Scientist: What is the target, and where does the binder sit?

Colleague: It is an antibiotic biosynthesis monooxygenase from Streptomyces. A nanobody is modelled against a mostly helical site that mixes hydrophobic side chains with polar and charged ones. All structures and outcomes here come from computation, not measurement.

Scientist: The target sequence is: MHAVIGVWSMDESRHEEQMRTLRGRIVPEVSALPGLAAAYCAHDPETGKYHTTVVFADESSAAGFKQYLEGQSQAAAQAGVTADTLALAEVVAATAPEGEQQS

The starting nanobody is: QVQLVESGGGLVQPGGSLRLSCAASGFTFGLPDMGWFRQDPGKEREFVAALYPYFGSTAYADSVKGRFTISRDNAKNTLYLQMNNPKPEDTAVYYCARLAFLFDEYDPSKAPYWGQGTQVTVSS

Predicted complex (target, then binder):
């Protein structure tokens, strides 16, 4: 498994609008991606930054998603969104949530 | 750099059809998230349709659903708008654009790249 790991700076004044779009379109579309295993977007209230981890079954799927995010960078910057870091990483250890033993 | 060039506008009769084209160049990884907008004189540009190549999905303004279809030719790096059953209310200058990111994607003031526009006139 491979993950795309990001740290994002975003405009806090637009938080409610951003969450509506994230939950209403982005999460459903990401959930339907081939090879998706898990995805999390967490907000750190102390820094205001978002931390994302998107895990795929294989490296090529993860690399394709990272490339897609890189292609968004200029449009994101105009919206006040920047990726402080964006990494493609191999998953070297994980726990298995109880529900995953059936899938 | 990035260039977007629309073509295919003109006069069309109600109930006819017209296909608009947008030739795109300067993007590193093929077409990014793209859209069509339109503008009446003296009004703001309004969203018409969006295409999301990575997700393989599309979206449409309610006023054009079922009549207009957005598509692409990846080999030619070209975006299309097929306008079926146009109405006099569809008369406008049509623009292709690179969509704004996520939260502003339908806001014309936030789109990073625009074409020059092509006039569509639907006879009344």
């Amino acid at each position: 498994m491979h993950a795309v790991i990001g740290v994002w700076s975003m405009d806090e004044s637009r938080h409610e609008e951003q969450m509506r779009t994230l939950r209403g379109r982005i999460v459903p579309e990401v959930s339907a991606l081939p090879g998706l295993a898990a995805a999390y977007c967490a907000h750190d209230p102390e820094t205001g930054k978002y931390h994302t981890t998107v895990v795929f079954a294989d490296e090529s799927s993860a690399a394709g998603f990272k490339q897609y995010l890189e292609g968004q960078s200029q449009a994101a910057a105009q919206a006040g969104v920047t990726a402080d870091t964006l990494a493609l990483a191999e998953v070297v250890a994980a726990t298995a949530p109880e529900g995953e033993q059936q899938s | 750099q990035v260039q977007l060039v629309e073509s295919g506008g003109g006069l069309v009769q109600p109930g006819g059809s017209l296909r608009l084209s947008c030739a795109a160049s300067g993007f590193t990884f093929g077409l990014p998230d793209m859209g069509w907008f339109r503008q009446d004189p003296g009004k703001e540009r309004e969203f018409v349709a969006a295409l999301y190549p990575y997700f393989g999905s599309t979206a449409y303004a309610d006023s054009v659903k079922g009549r207009f279809t957005i598509s692409r030719d990846n080999a030619k790096n070209t975006l299309y708008l097929q306008m079926n059953n146009p109405k006099p209310e569809d008369t406008a200058v049509y623009y292709c654009a690179r969509l704004a990111f996520l939260f502003d994607e339908y806001d014309p003031s936030k789109a990073p790249y625009w074409g020059q526009g092509t006039q569509v006139t639907v006879s009344s």

Both are numbered sequentially, without an antibody scheme. Each trial alters the incumbent, the best design so far. What do the binder substitutions F55→R in CDR2 and F103→Q in CDR3 do?

Colleague: The predicted effect is strongly negative. Binder F55 lies against target E29, V30, L33 and Y68, and F103 against target M10 and Q18. The variant cannot be placed reliably, so its contacts are unknown. Trading two rings for charged or polar groups probably costs hydrophobic packing.

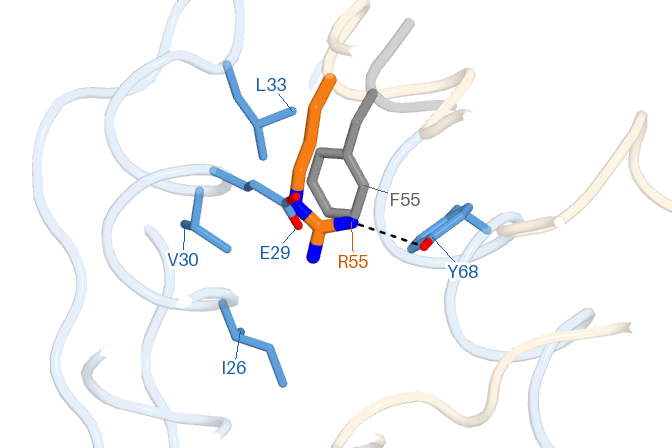
Binder F55→R, with the old side chain gray, the new one orange, and target residues including E29, V30, L33 and Y68 blue. Throughout, dashed lines are the polar contacts of just the one model drawn; the discussion ignores those that don't recur across predictions.

Scientist: What about D33→N in CDR1 with S57→N in CDR2?

Colleague: That has a large negative predicted effect. In the incumbent, D33 hydrogen-bonds to target Y68 and Q72, and S57 to target E29. The variant has no dependable pose. Asparagine removes aspartate's charge and is bulkier than serine, so either substitution could upset those bonds.

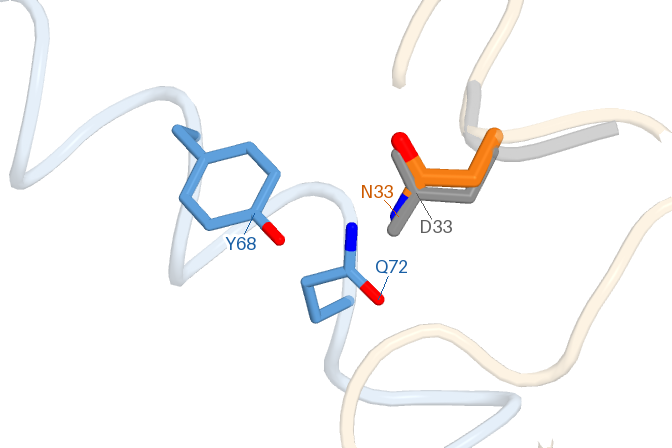
Binder D33→N, overlaid on the incumbent's pose, beside target Y68 and Q72.

Scientist: And F55→N with F103→Y?

Colleague: Strongly negative in the prediction, with no trustworthy placement. Asparagine seems a poor replacement for a ring resting on target V30, L33 and Y68. Tyrosine keeps the ring that meets target M10 and Q18, but the role of its added hydroxyl cannot be separated out.

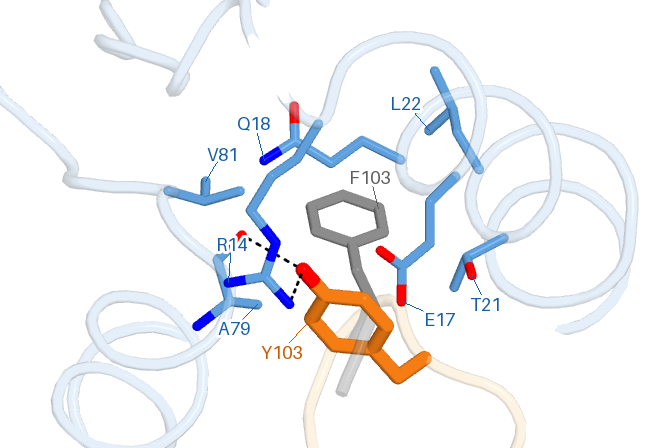
Binder F103→Y among target residues including Q18, T21, L22 and V81.

Scientist: How do F101→L and K110→G, both in CDR3, fare?

Colleague: Their predicted effect is positive, and both enter the incumbent. Binder F101 contacts target Q72, A76 and V81, whereas leucine reaches W8 and L69 and keeps Q72. Its branched side chain may fit that hydrophobic spot better. K110 only grazes target Q78, as the glycine does R14 and A79. Binder A100 also gains contact with target A75, and L102 with target M10. The credit belongs to the pair.

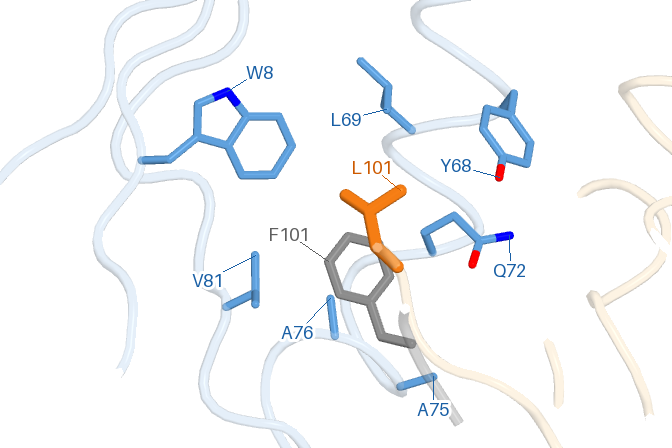
Binder F101→L with target residues including W8, L69, Q72, A76 and V81.

Scientist: What follows from P32→A in CDR1 and S109→G in CDR3?

Colleague: A positive predicted effect, so both are carried forward. Binder position 32 goes from no stable contact to brushing target Q72, while 109 loses a faint contact with target R14. New hydrogen bonds join the binder's L31 backbone to target Q72, and R98 to target Q74. Removing a proline and adding a glycine may let the loops settle better.

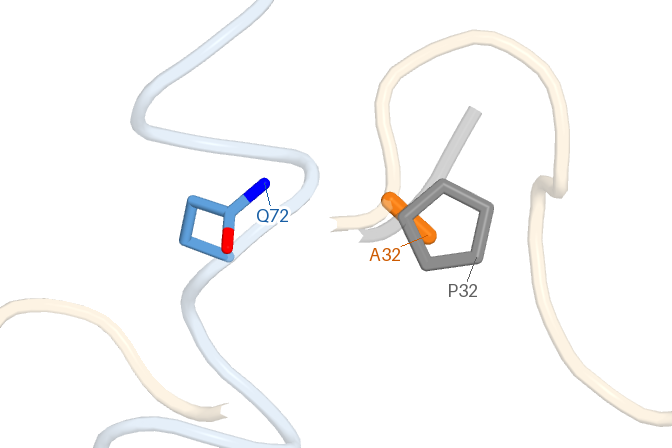
Binder P32→A near target Q72.

Scientist: Suppose we take L31→S in CDR1 and Y54→G in CDR2.

Colleague: The predicted effect is negative. Serine keeps the backbone hydrogen bond to target Q72 but loses leucine's packing against Q67 and Y68. Binder Y54 covers target L33, G64, F65 and Y68, while glycine merely skims L33 and Y68. New contacts from binder D33 to target Y68 and from F55 to target I26 apparently do not repay the lost surface.

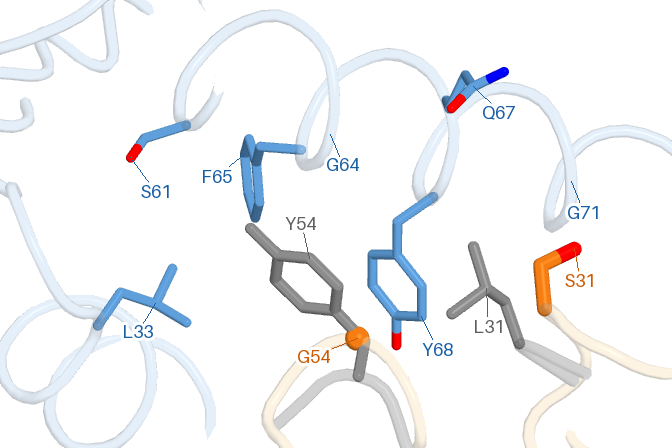
Binder Y54→G and L31→S with target residues including L33, F65, Q67 and Y68.

Scientist: What of F27→I in CDR1 with Y113→L in CDR3?

Colleague: This trial comes out negative in the prediction. Binder F27 hardly reaches target Q74, while Y113 rests on target A75 and Q78. Neither replacement holds a steady contact. The bond from binder R98 to target Q74 also goes, although L102 gains target V81. Losing the ring at 113 looks the likelier cause, since it has more contact to lose.

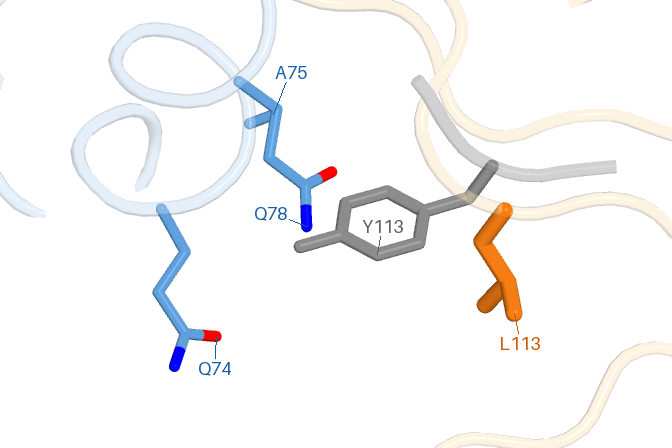
Binder Y113→L beside target Q74, A75 and Q78.

Scientist: And F55→R paired with G110→R?

Colleague: The predicted effect is large and negative, and the pose is too uncertain to read. Arginine would put a charge where the ring meets target V30 and L33, which nearby E29 may not offset. Binder G110 lies close to target R14, so arginine there might add repulsion.

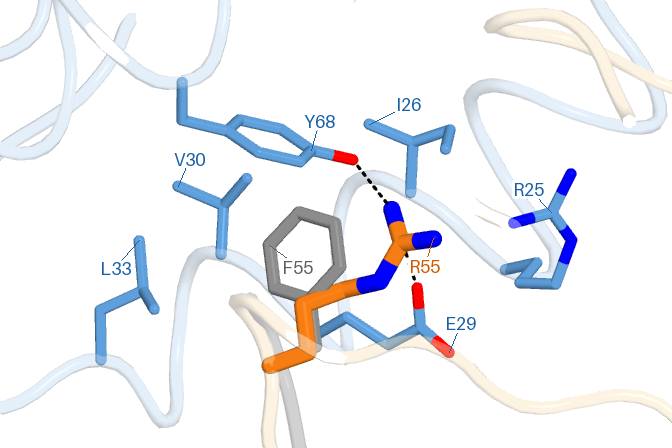
Binder F55→R with target residues including R25, E29, V30, L33 and Y68.

Scientist: Within CDR2, what do Y52→F and F55→L give?

Colleague: A strongly negative predicted effect. Binder position 52 leans on target R25 with either ring. Leucine at 55 keeps target E29 and L33 but loses V30 and Y68. That suggests hydrophobic character alone is insufficient there, though the missing hydroxyl at 52 could contribute.

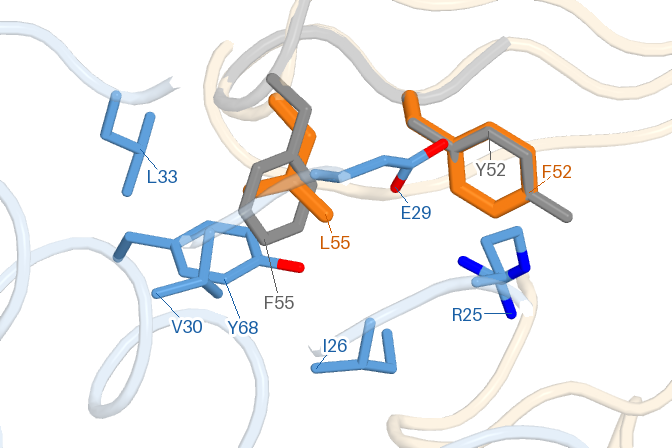
Binder F55→L and Y52→F with target residues including R25, V30, L33 and Y68.

Scientist: What if F55→L comes with P112→D in CDR3?

Colleague: Again the predicted effect is negative by a wide margin. Leucine loses target V30 and Y68 as before. Aspartate keeps proline's contacts with target A75 and Q78 and adds a hydrogen bond to the A75 backbone. However, binder R98 loses its bond to the target's G71 backbone, and Y113 loses target A75. The repeated loss at 55 points toward leucine without isolating it.

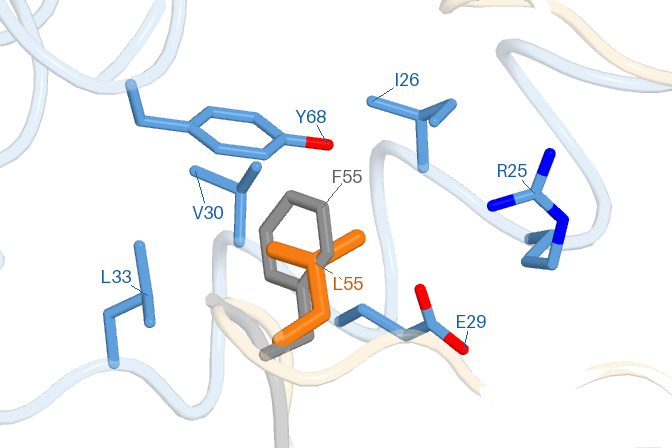
Binder F55→L facing target residues including E29, V30, L33 and Y68.

Scientist: How about L99→E and L101→K in CDR3?

Colleague: They have a strongly negative predicted effect, and no reliable pose emerges. Binder L99 only brushes target Q72 and A75, but L101 nestles among target W8, Y68, L69 and Q72. Burying lysine's charge in those largely hydrophobic surroundings would probably be costly.

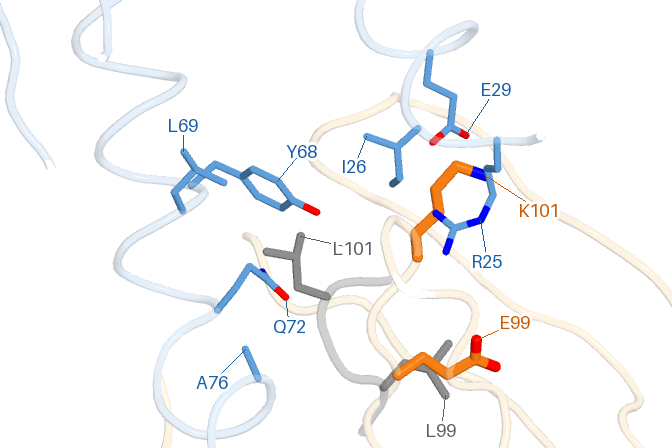
Binder L101→K and L99→E, overlaid on the incumbent's pose, with target residues including Y68, L69 and Q72.

Scientist: What happens with F55→Y and, in CDR3, A100→G?

Colleague: The predicted effect is positive, and this becomes the incumbent. Tyrosine preserves the ring's contacts with target E29, V30, L33 and Y68. Glycine exchanges alanine's packing against target A75 for light contact with Q72, A75, A76 and A79. Binder D33 gains packing with target Y68, plus side-chain and backbone hydrogen bonds to Q72, while binder L31 loses its bond to Q72 and L102 loses target L22. The benefit may lie in this rearrangement, which either substitution could cause.

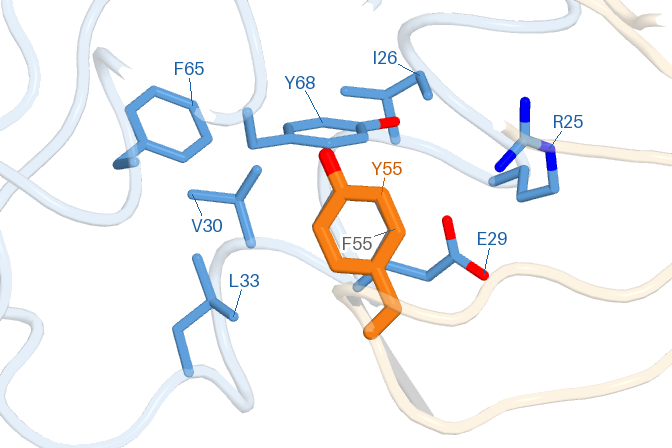
Binder F55→Y with target residues including E29, V30, L33, F65 and Y68.

Scientist: And L31→I with Y106→R in CDR3?

Colleague: Here the prediction is negative. Isoleucine retains leucine's contact with target Y68 and adds G71. Binder Y106 just reaches target R20, and arginine puts another positive charge beside it. Repulsion is a plausible explanation.

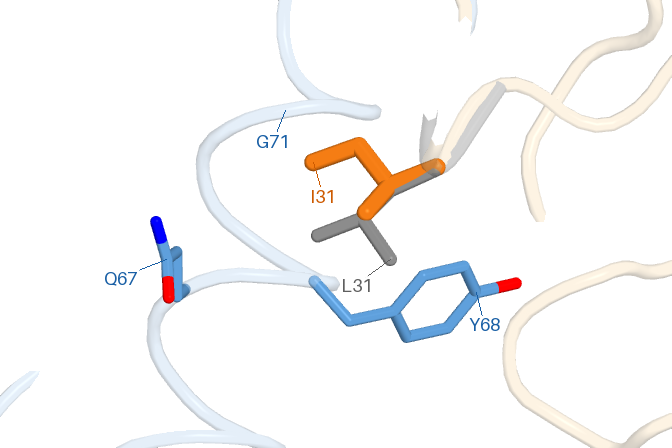
Binder L31→I near target Q67, Y68 and G71.

Scientist: What do L31→Y and Y55→V do?

Colleague: Their predicted effect is strongly negative. Binder position 31 still meets target Y68, but valine at 55 keeps only target E29, giving up V30, L33 and Y68. Binder D33 loses its packing and backbone bond with target Q72, though Y54 gains a bond to the target's F65 backbone. Valine seems too short to span the patch a ring covers.

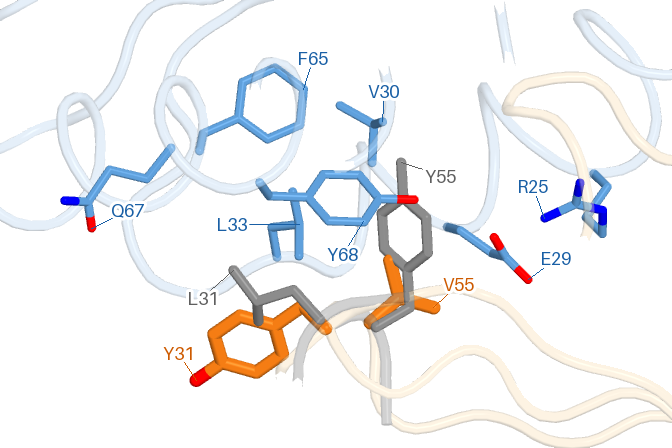
Binder Y55→V and L31→Y with target residues including E29, V30, L33 and Y68.

Scientist: How does L31→E with Y106→T compare?

Colleague: The effect is predicted to be negative. Where leucine sits against target Y68, glutamate only skims Q67, Y68 and Q72. Threonine, like tyrosine, scarcely meets target R20. Binder D33 loses its packing and backbone bond with target Q72, and L102 loses target I26, while L101 gains target A76. A charge at 31 may loosen CDR1's fit.

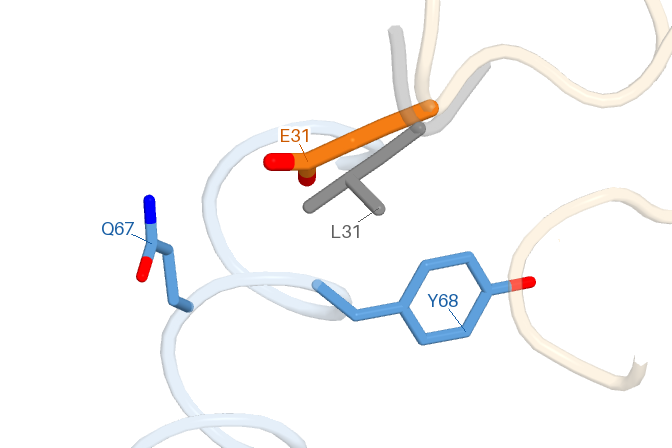
Binder L31→E beside target Q67 and Y68.

Scientist: And Y54→F with Y113→F?

Colleague: The predicted effect is roughly neutral, so the incumbent stays. Binder position 54 keeps target L33, G64, F65 and Y68, and 113 keeps target Q74, A75 and Q78. The rings appear to matter more than their hydroxyls.

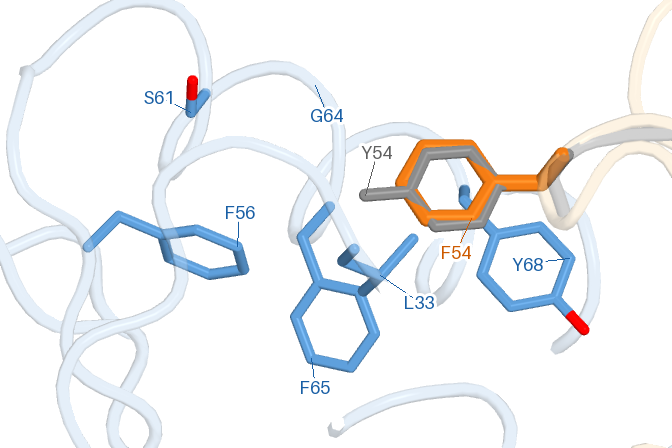
Binder Y54→F with target residues including L33, G64, F65 and Y68.

Scientist: Which design is best overall?

Colleague: The one carrying P32→A, F55→Y, A100→G, F101→L, S109→G and K110→G. It is predicted to be far better than the start, with a confidently modelled interface. Its sequence is: QVQLVESGGGLVQPGGSLRLSCAASGFTFGLADMGWFRQDPGKEREFVAALYPYYGSTAYADSVKGRFTISRDNAKNTLYLQMNNPKPEDTAVYYCARLGLLFDEYDPGGAPYWGQGTQVTVSS

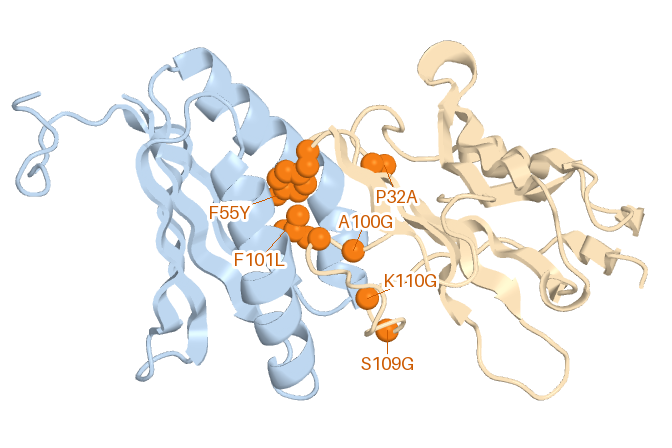
The final complex, with the target pale blue, the binder pale orange and side chains that differ from the start as orange spheres.

Scientist: So what does this target want from a binder?

Colleague: The predictions favor aromatic rings at binder 54 and 55, over the target patch around L33 and Y68, and another at 113 against target Q74, A75 and Q78. They favor leucine at 101, reaching target W8 and L69, and keeping L31 beside target Y68. Binder L102 and P112 add nonpolar packing. Hydrogen bonds run from binder D33 to target Y68 and Q72, from S57 to target E29, and from R98 to target G71 and Q74. Small residues at binder 32, 100, 109 and 110 accompany the gains, perhaps by letting the loops adjust.

The predictions disfavor nonaromatic residues at binder 55, removing the rings at 54 or 113, charges at 31 or 101, asparagines at 33 and 57 together, and a positive charge beside target R20. Because every trial pairs substitutions, each single-position preference remains an inference.